Mutational analysis of a minibinder against a cyanophage baseplate protein

The target was the cyanophage baseplate Pam3 plug gp18 domain-containing protein.

Target sequence: MSTTYIDTLPLYQDRKYRYAVALEGISRVLQFYWNSRSRQWHMDIFDEELNPILTGLALVPQYPIIADYAMQHIGFNGYFLLMPVNLEQVQYKHDASDIVPQFFELLYVNVDLEEDAE

Starting binder sequence: EVRFYVTRERLPDGSIEYIMIFEATFPDGRKVKMVFYVRTILMLAKHMIGLQYYAGAKEAKVYLKNFTEEEYKRLERLLKKAGLILERIPN

This is the structural model for those sequences.
Amino acid sequence: MSTTYIDTLPLYQDRKYRYAVALEGISRVLQFYWNSRSRQWHMDIFDEELNPILTGLALVPQYPIIADYAMQHIGFNGYFLLMPVNLEQVQYKHDASDIVPQFFELLYVNVDLEEDAE
Amino acid sequence: EVRFYVTRERLPDGSIEYIMIFEATFPDGRKVKMVFYVRTILMLAKHMIGLQYYAGAKEAKVYLKNFTEEEYKRLERLLKKAGLILERIPN
């Protein structure tokens, strides 16, 4: 048997911001910033005392999955998913930094899946 | 509805990577196509289950290329726990 949990994580148009959120019941601080040189949004993950856990994650439509070992080693059993929504409404006049926060949802997905040991 | 096309690739450093194409038509008619890069069968299964759940689909078609029989059987076991039935398409 498996159970799927999905948290929707807010994205804002401010070029740098952070907020506290519980992931798998553990308090984290997420920080977001636009890198104008790479033309990509990035996300940093801190613990509740602002110690860095994982920094410099690029938020791209096909977000690369951090290797299982790295995620599990730092206490994450789920994954982040950048899902397009209303992407057909993008216009050429939109600033590049506004595309992700306006036309994507950031999700944290935790699939509680057990392999039988028997 | 929901389809996954997954190819097993050996990277230049000798490690294995699974390239998964997710295609879905949502109940409201929205169509989404996304590509994912995953390193383990467990994470591949978790992505398929999470994406199928997000899309609201009870079933998904899964097309596998270059998988070993052991990988196929392991993936099938994991997906079965979530009620996903693996439809293997010949290469």

All structures and effects on binding were computational predictions, not measurements.

1. Alanine 45 in binder helix 1 was mutated to asparagine, and arginine 74 in helix 2 to lysine. Ala45 had grazed target Leu113, while Arg74 formed a salt bridge with target Glu115. The predicted verdict was severe impairment, and the starting design remained the parent. No reliable pose emerged to reveal which mutation was responsible.

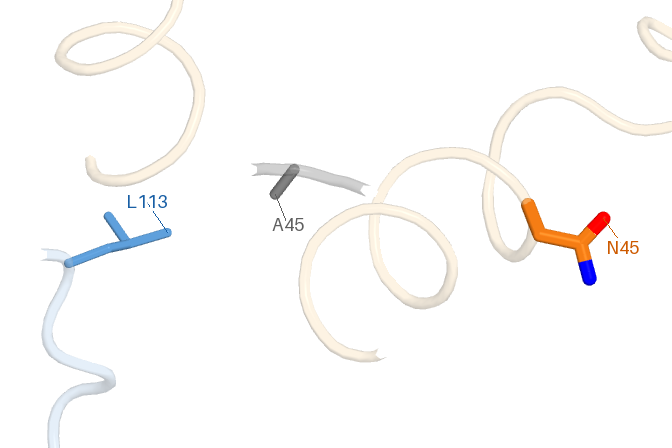
Alanine 45 to asparagine, overlaid on the parent's pose near target Leu113, with the old side chain gray, the new orange and the target blue. Dashes in these pictures mark polar contacts in a single prediction; the text goes by what most predictions agree on, which may be fewer bonds.

2. Lysine 46 in helix 1 became glutamate, and arginine 74, the partner of target Glu115, became isoleucine. Lys46 had rested against target Val111 and Leu113, its backbone hydrogen-bonded to Tyr79. The pair rendered the binder far less potent in prediction and was discarded. Its placement was uncertain, but added negative charge plausibly suited this acidic target poorly.

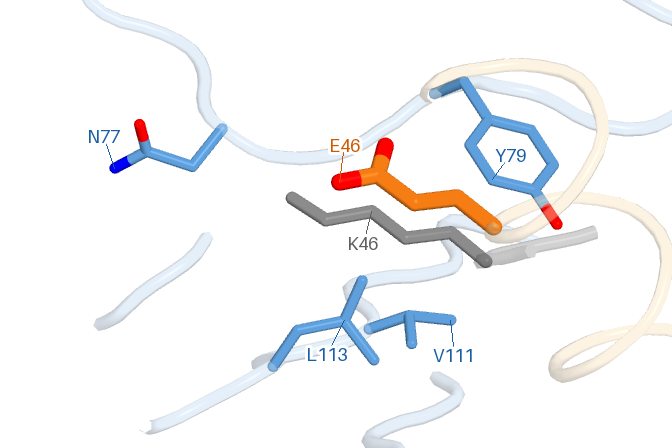
Lysine 46 to glutamate, with target Asn77, Tyr79, Val111 and Leu113.

3. The binder was altered in strand 3 by valine 32 to isoleucine, at a contact with target Pro84. Its modelled grip stayed about the same, and the parent was retained. Ile32 found no stable partner, suggesting that this contact was dispensable.

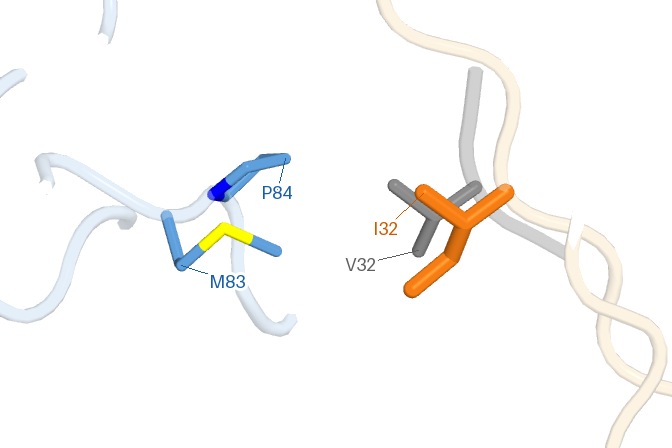
Valine 32 to isoleucine, beside target Met83 and Pro84.

4. This step combined arginine 30 to serine in strand 3 with leucine 51 to histidine in helix 1. Arg30 had hydrogen-bonded to the target's Pro84 backbone and touched Val85, while Leu51 met target Leu81. The binder ended up binding far worse in prediction and was set aside. No dependable pose resulted; losing the hydrogen bond or placing a polar ring against leucine could have contributed.

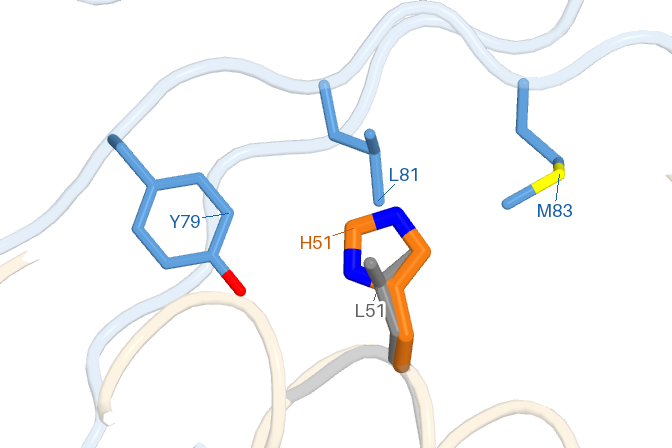
Leucine 51 to histidine, overlaid on the parent's pose near target Tyr79, Leu81 and Met83.

5. In helix 1, leucine 42 and histidine 47 were both mutated to tyrosine. Leu42 had contacted target Leu113, and His47 target Ile65 and Tyr79. Predicted affinity improved, and this variant became the parent. Both tyrosines preserved those contacts. Tyr42 also reached target Glu115 and hydrogen-bonded to the Leu113 backbone, while Tyr47 lay against target Asp68 and hydrogen-bonded to it. Combining a broad ring with a hydroxyl probably suited these partly polar surfaces, although neither mutation was tested alone.

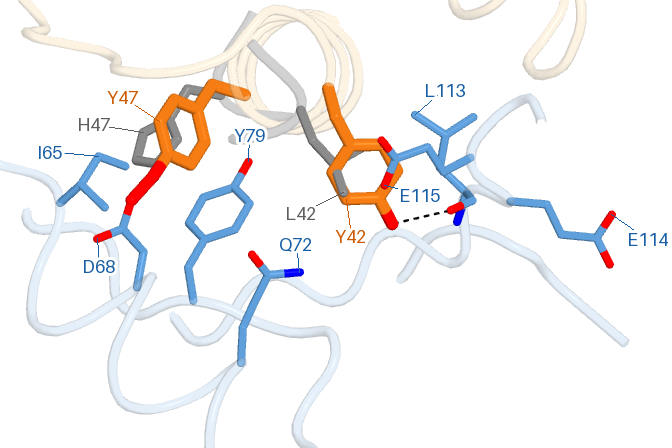
Leucine 42 and histidine 47 to tyrosine, with target Ile65, Asp68, Tyr79, Leu113 and Glu115.

6. Valine 38 in strand 3, which brushed target Tyr69, was mutated to alanine. The computed verdict was essentially no change, and the parent stood. Alanine touched Tyr69 just as lightly, so valine's extra bulk apparently mattered little.

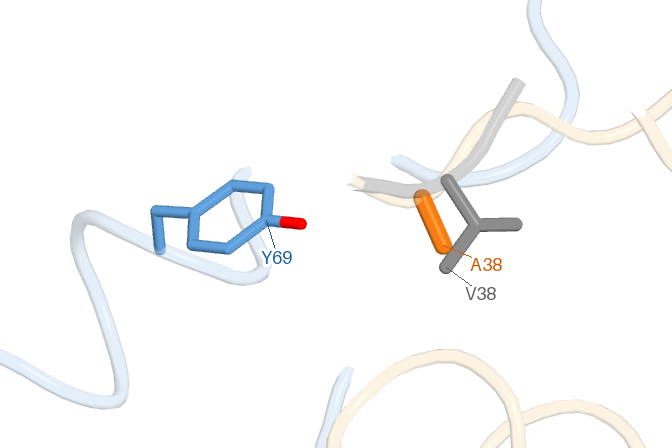
Valine 38 to alanine, near target Tyr69.

7. Tyrosine 42 to glutamate accompanied tyrosine 54 to histidine in helix 1. Tyr42 had engaged target Leu113 and Glu115; Tyr54 had covered target Ile6, Met83 and Leu107 and hydrogen-bonded to Glu105. The mutations lowered predicted potency and were dropped. His54 kept the same partners, whereas Glu42 scarcely reached Leu113. Lost packing and repulsion from Glu115 were plausible causes, though histidine could also have contributed.

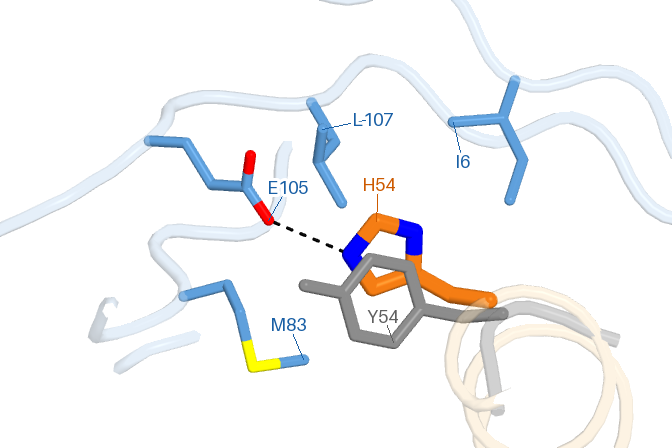
Tyrosine 54 to histidine, among target Ile6, Met83, Glu105 and Leu107.

8. The binder was altered by tyrosine 37 to glutamate in strand 3 and tyrosine 47 to threonine. Tyr37 had met target Tyr63, and Tyr47 target Ile65, Asp68 and Tyr79. The modelled grip loosened greatly, and neither mutation was kept. The pose shifted, with Glu37 still against Tyr63 but Thr47 only skimming target Pro64 and Tyr79. Threonine was probably too small to replace the ring.

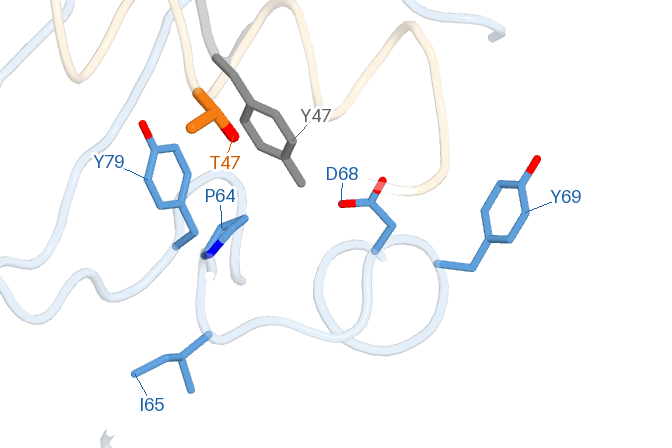
Tyrosine 47 to threonine, with target Pro64, Ile65, Asp68 and Tyr79.

9. Alanine 45, marginally touching target Leu113, became phenylalanine, and lysine 46 became arginine. Lys46 had lain along target Val111 and Leu113, with hydrogen bonds to Asn77, Tyr79 and Val111. As for predicted binding, the variant ended up worse and was rejected. Phe45 settled against Leu113, while Arg46 kept the hydrogen bonds but lost the packing. This hinted that lysine's hydrocarbon stem mattered, although crowding by phenylalanine remained possible.

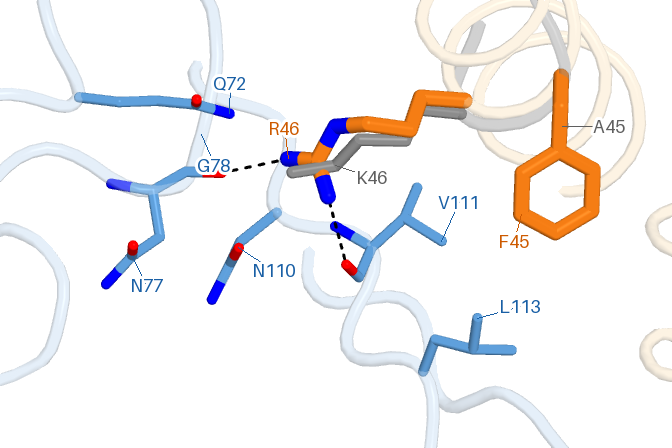
Alanine 45 to phenylalanine and lysine 46 to arginine, with target Asn77, Val111 and Leu113.

10. Arginine 39, in a loop, was mutated to asparagine, and methionine 43 in helix 1 to arginine. Both had touched target Tyr69, and Met43 also target Gln72. Computed affinity held steady, leaving the parent in place. Arg43 formed a salt bridge with target Asp68 and a hydrogen bond to Gln72, but Asn39 almost lost Tyr69, so gains and losses may have cancelled.

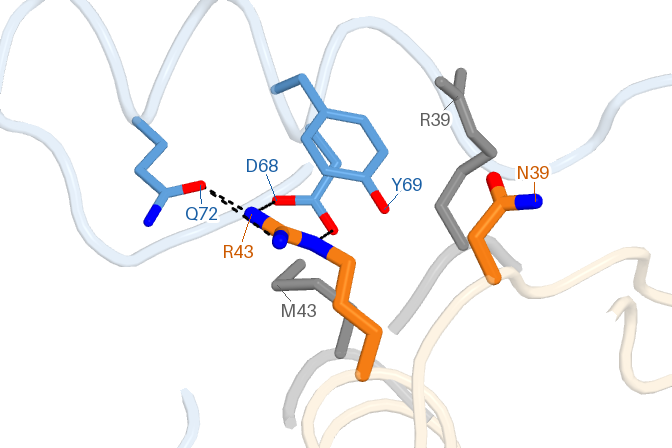
Arginine 39 to asparagine and methionine 43 to arginine, with target Asp68, Tyr69 and Gln72.

11. Valine 35 to alanine in strand 3 was paired with arginine 74 to tyrosine. Val35 had grazed target Gln62 and Pro64, and Arg74 had no lasting contact in this parent. The predicted verdict was no appreciable change, and neither was adopted. Tyr74 hydrogen-bonded to target Glu115, perhaps too peripherally to matter.

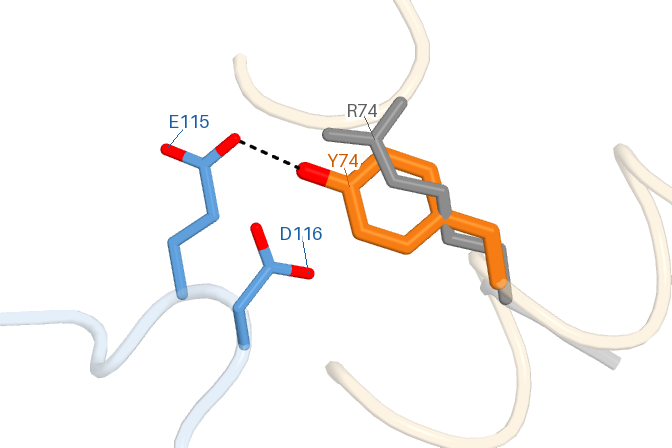
Arginine 74 to tyrosine, near target Glu115 and Asp116.

12. Tyrosine 47, which spanned target Ile65, Asp68 and Tyr79, was mutated to methionine. This alone rendered the binder far less potent in prediction, so tyrosine stayed. Met47 contacted target Pro64 and Tyr79 but lost Ile65 and Asp68, and the pose shifted. The rigid ring and its hydroxyl therefore appeared to hold the binder in position.

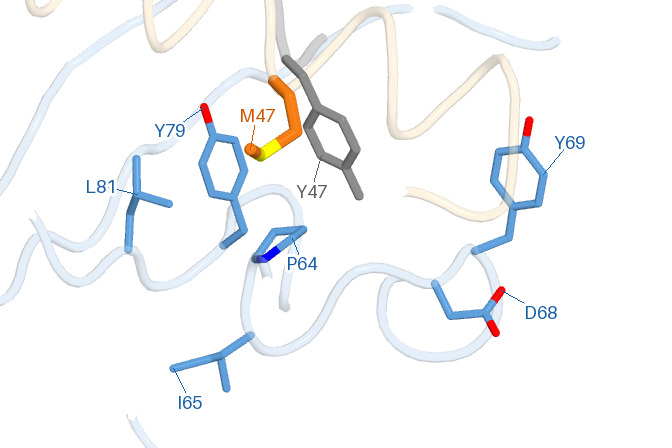
Tyrosine 47 to methionine, with target Pro64, Ile65, Asp68 and Tyr79.

13. The binder was altered by tyrosine 53 to arginine in helix 1 and arginine 74 to leucine. Tyr53 had touched target Thr4 and Ile6, while Arg74 lacked a stable partner. The expected grip remained much as it was, and the parent was kept. Arg53 retained only Thr4 and Leu74 stayed unengaged, suggesting that both positions were tolerant.

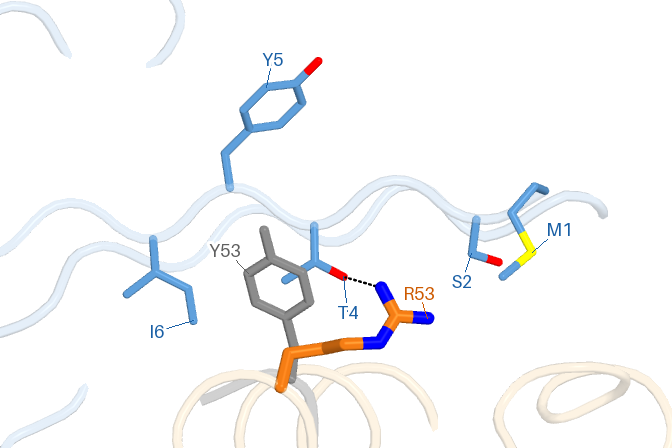
Tyrosine 53 to arginine, near target Thr4 and Ile6.

14. Arginine 39 was mutated to tryptophan. It had leaned on target Tyr69 and hydrogen-bonded to it through its own backbone. The binder ended up with about the same predicted binding and was not taken forward. Trp39 made no persistent contact, implying that this loop interaction contributed little.

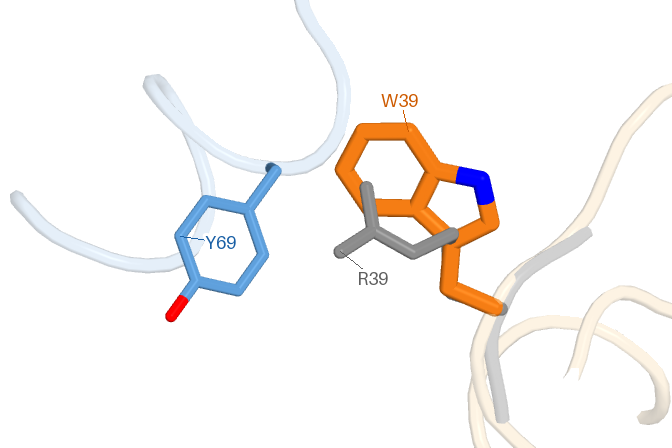
Arginine 39 to tryptophan, near target Tyr69.

15. Tyrosine 42 to glutamine was combined with lysine 46 to tyrosine. Between them, the old residues had engaged target Asn77, Tyr79, Val111, Leu113 and Glu115. Predicted affinity declined sharply, and the variant was abandoned. No credible pose remained, possibly because two neighbouring supports around Leu113 were disturbed at once.

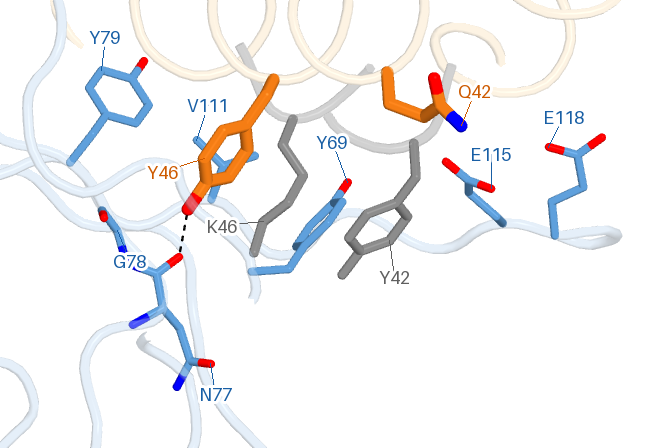
Tyrosine 42 to glutamine and lysine 46 to tyrosine, with target Asn77, Tyr79, Val111 and Glu115.

16. Tyrosine 53 was mutated to asparagine, and leucine 78 in helix 2 to tyrosine. Tyr53 had contacted target Thr4 and Ile6, and Leu78 target Leu113. The computed verdict was improvement, making this variant the parent. Asn53 gave up Ile6 but hydrogen-bonded to Thr4. Tyr78 kept Leu113, extended to target Glu115 and Asp116, and hydrogen-bonded to the Asp116 backbone. Its longer reach offered a likely explanation, but the two mutations were not separated.

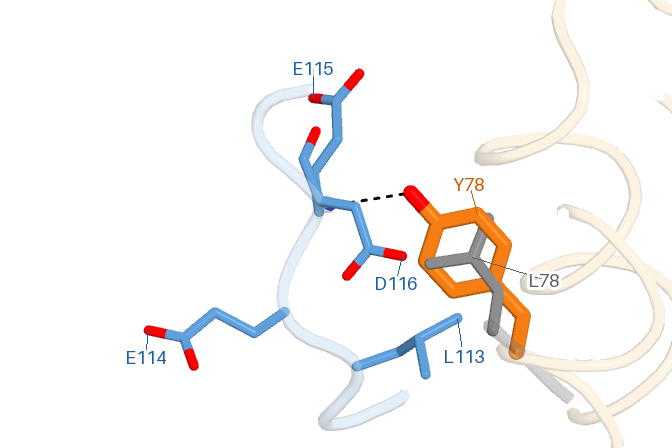
Leucine 78 to tyrosine, with target Leu113, Glu114, Glu115 and Asp116.

17. Glutamine 52 in helix 1, which had no consistent target contact, was mutated to methionine. This rendered the binder more potent in prediction and was retained. Met52 likewise found no partner, although binder Lys46 regained packing with target Val111, and binder Lys81 met target Leu113 and formed a backbone hydrogen bond with target Ser2. Direct contacts did not explain the gain, which may have been indirect.

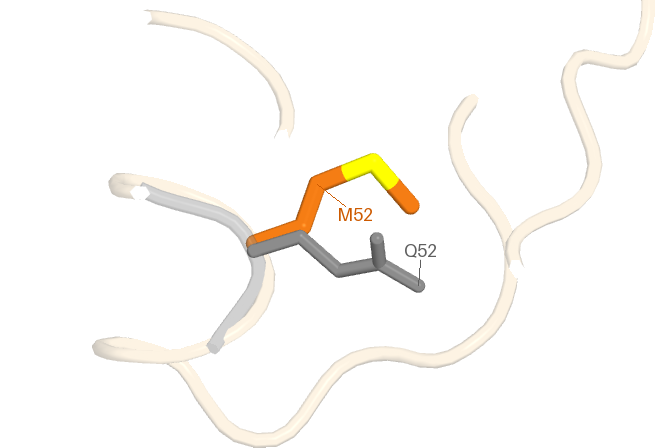
Glutamine 52 to methionine, with no target residue close enough to be drawn.

The best design came from step 17 and carried Tyr42, Tyr47, Met52, Asn53 and Tyr78. It had a confidently modelled interface and was predicted to bind far better than the starting design.

Final binder sequence: EVRFYVTRERLPDGSIEYIMIFEATFPDGRKVKMVFYVRTIYMLAKYMIGLMNYAGAKEAKVYLKNFTEEEYKRLERYLKKAGLILERIPN

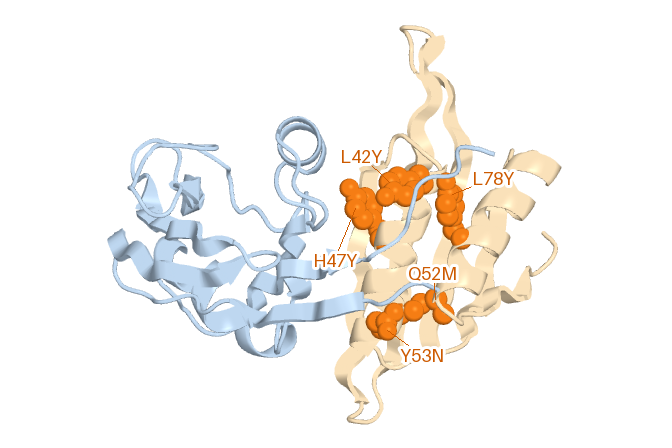
The final complex, with the target pale blue, the binder pale orange and the mutated side chains as orange spheres.

Overall, the predictions favored side chains that combined nonpolar packing with hydrogen bonding. The clearest case was binder Tyr47, against target Ile65, Asp68 and Tyr79. Paired mutations also supported tyrosines at binder positions 42 and 78 and lysine at 46, around target Leu113 and the acidic tail beyond it. Binder Met34, Phe36 and Tyr54 covered a hydrophobic surface that included target Leu81 and Met83, although positions 34 and 36 were never varied. Methionine was preferred at binder position 52, while positions 32, 35, 38, 39 and 53 tolerated change, as did 74 once its salt bridge had lapsed. The predictions disfavored losing the ring at 47, and also the paired changes that replaced Lys46, put glutamate or glutamine at 42, or introduced Asn45 with Lys74 or Ser30 with His51.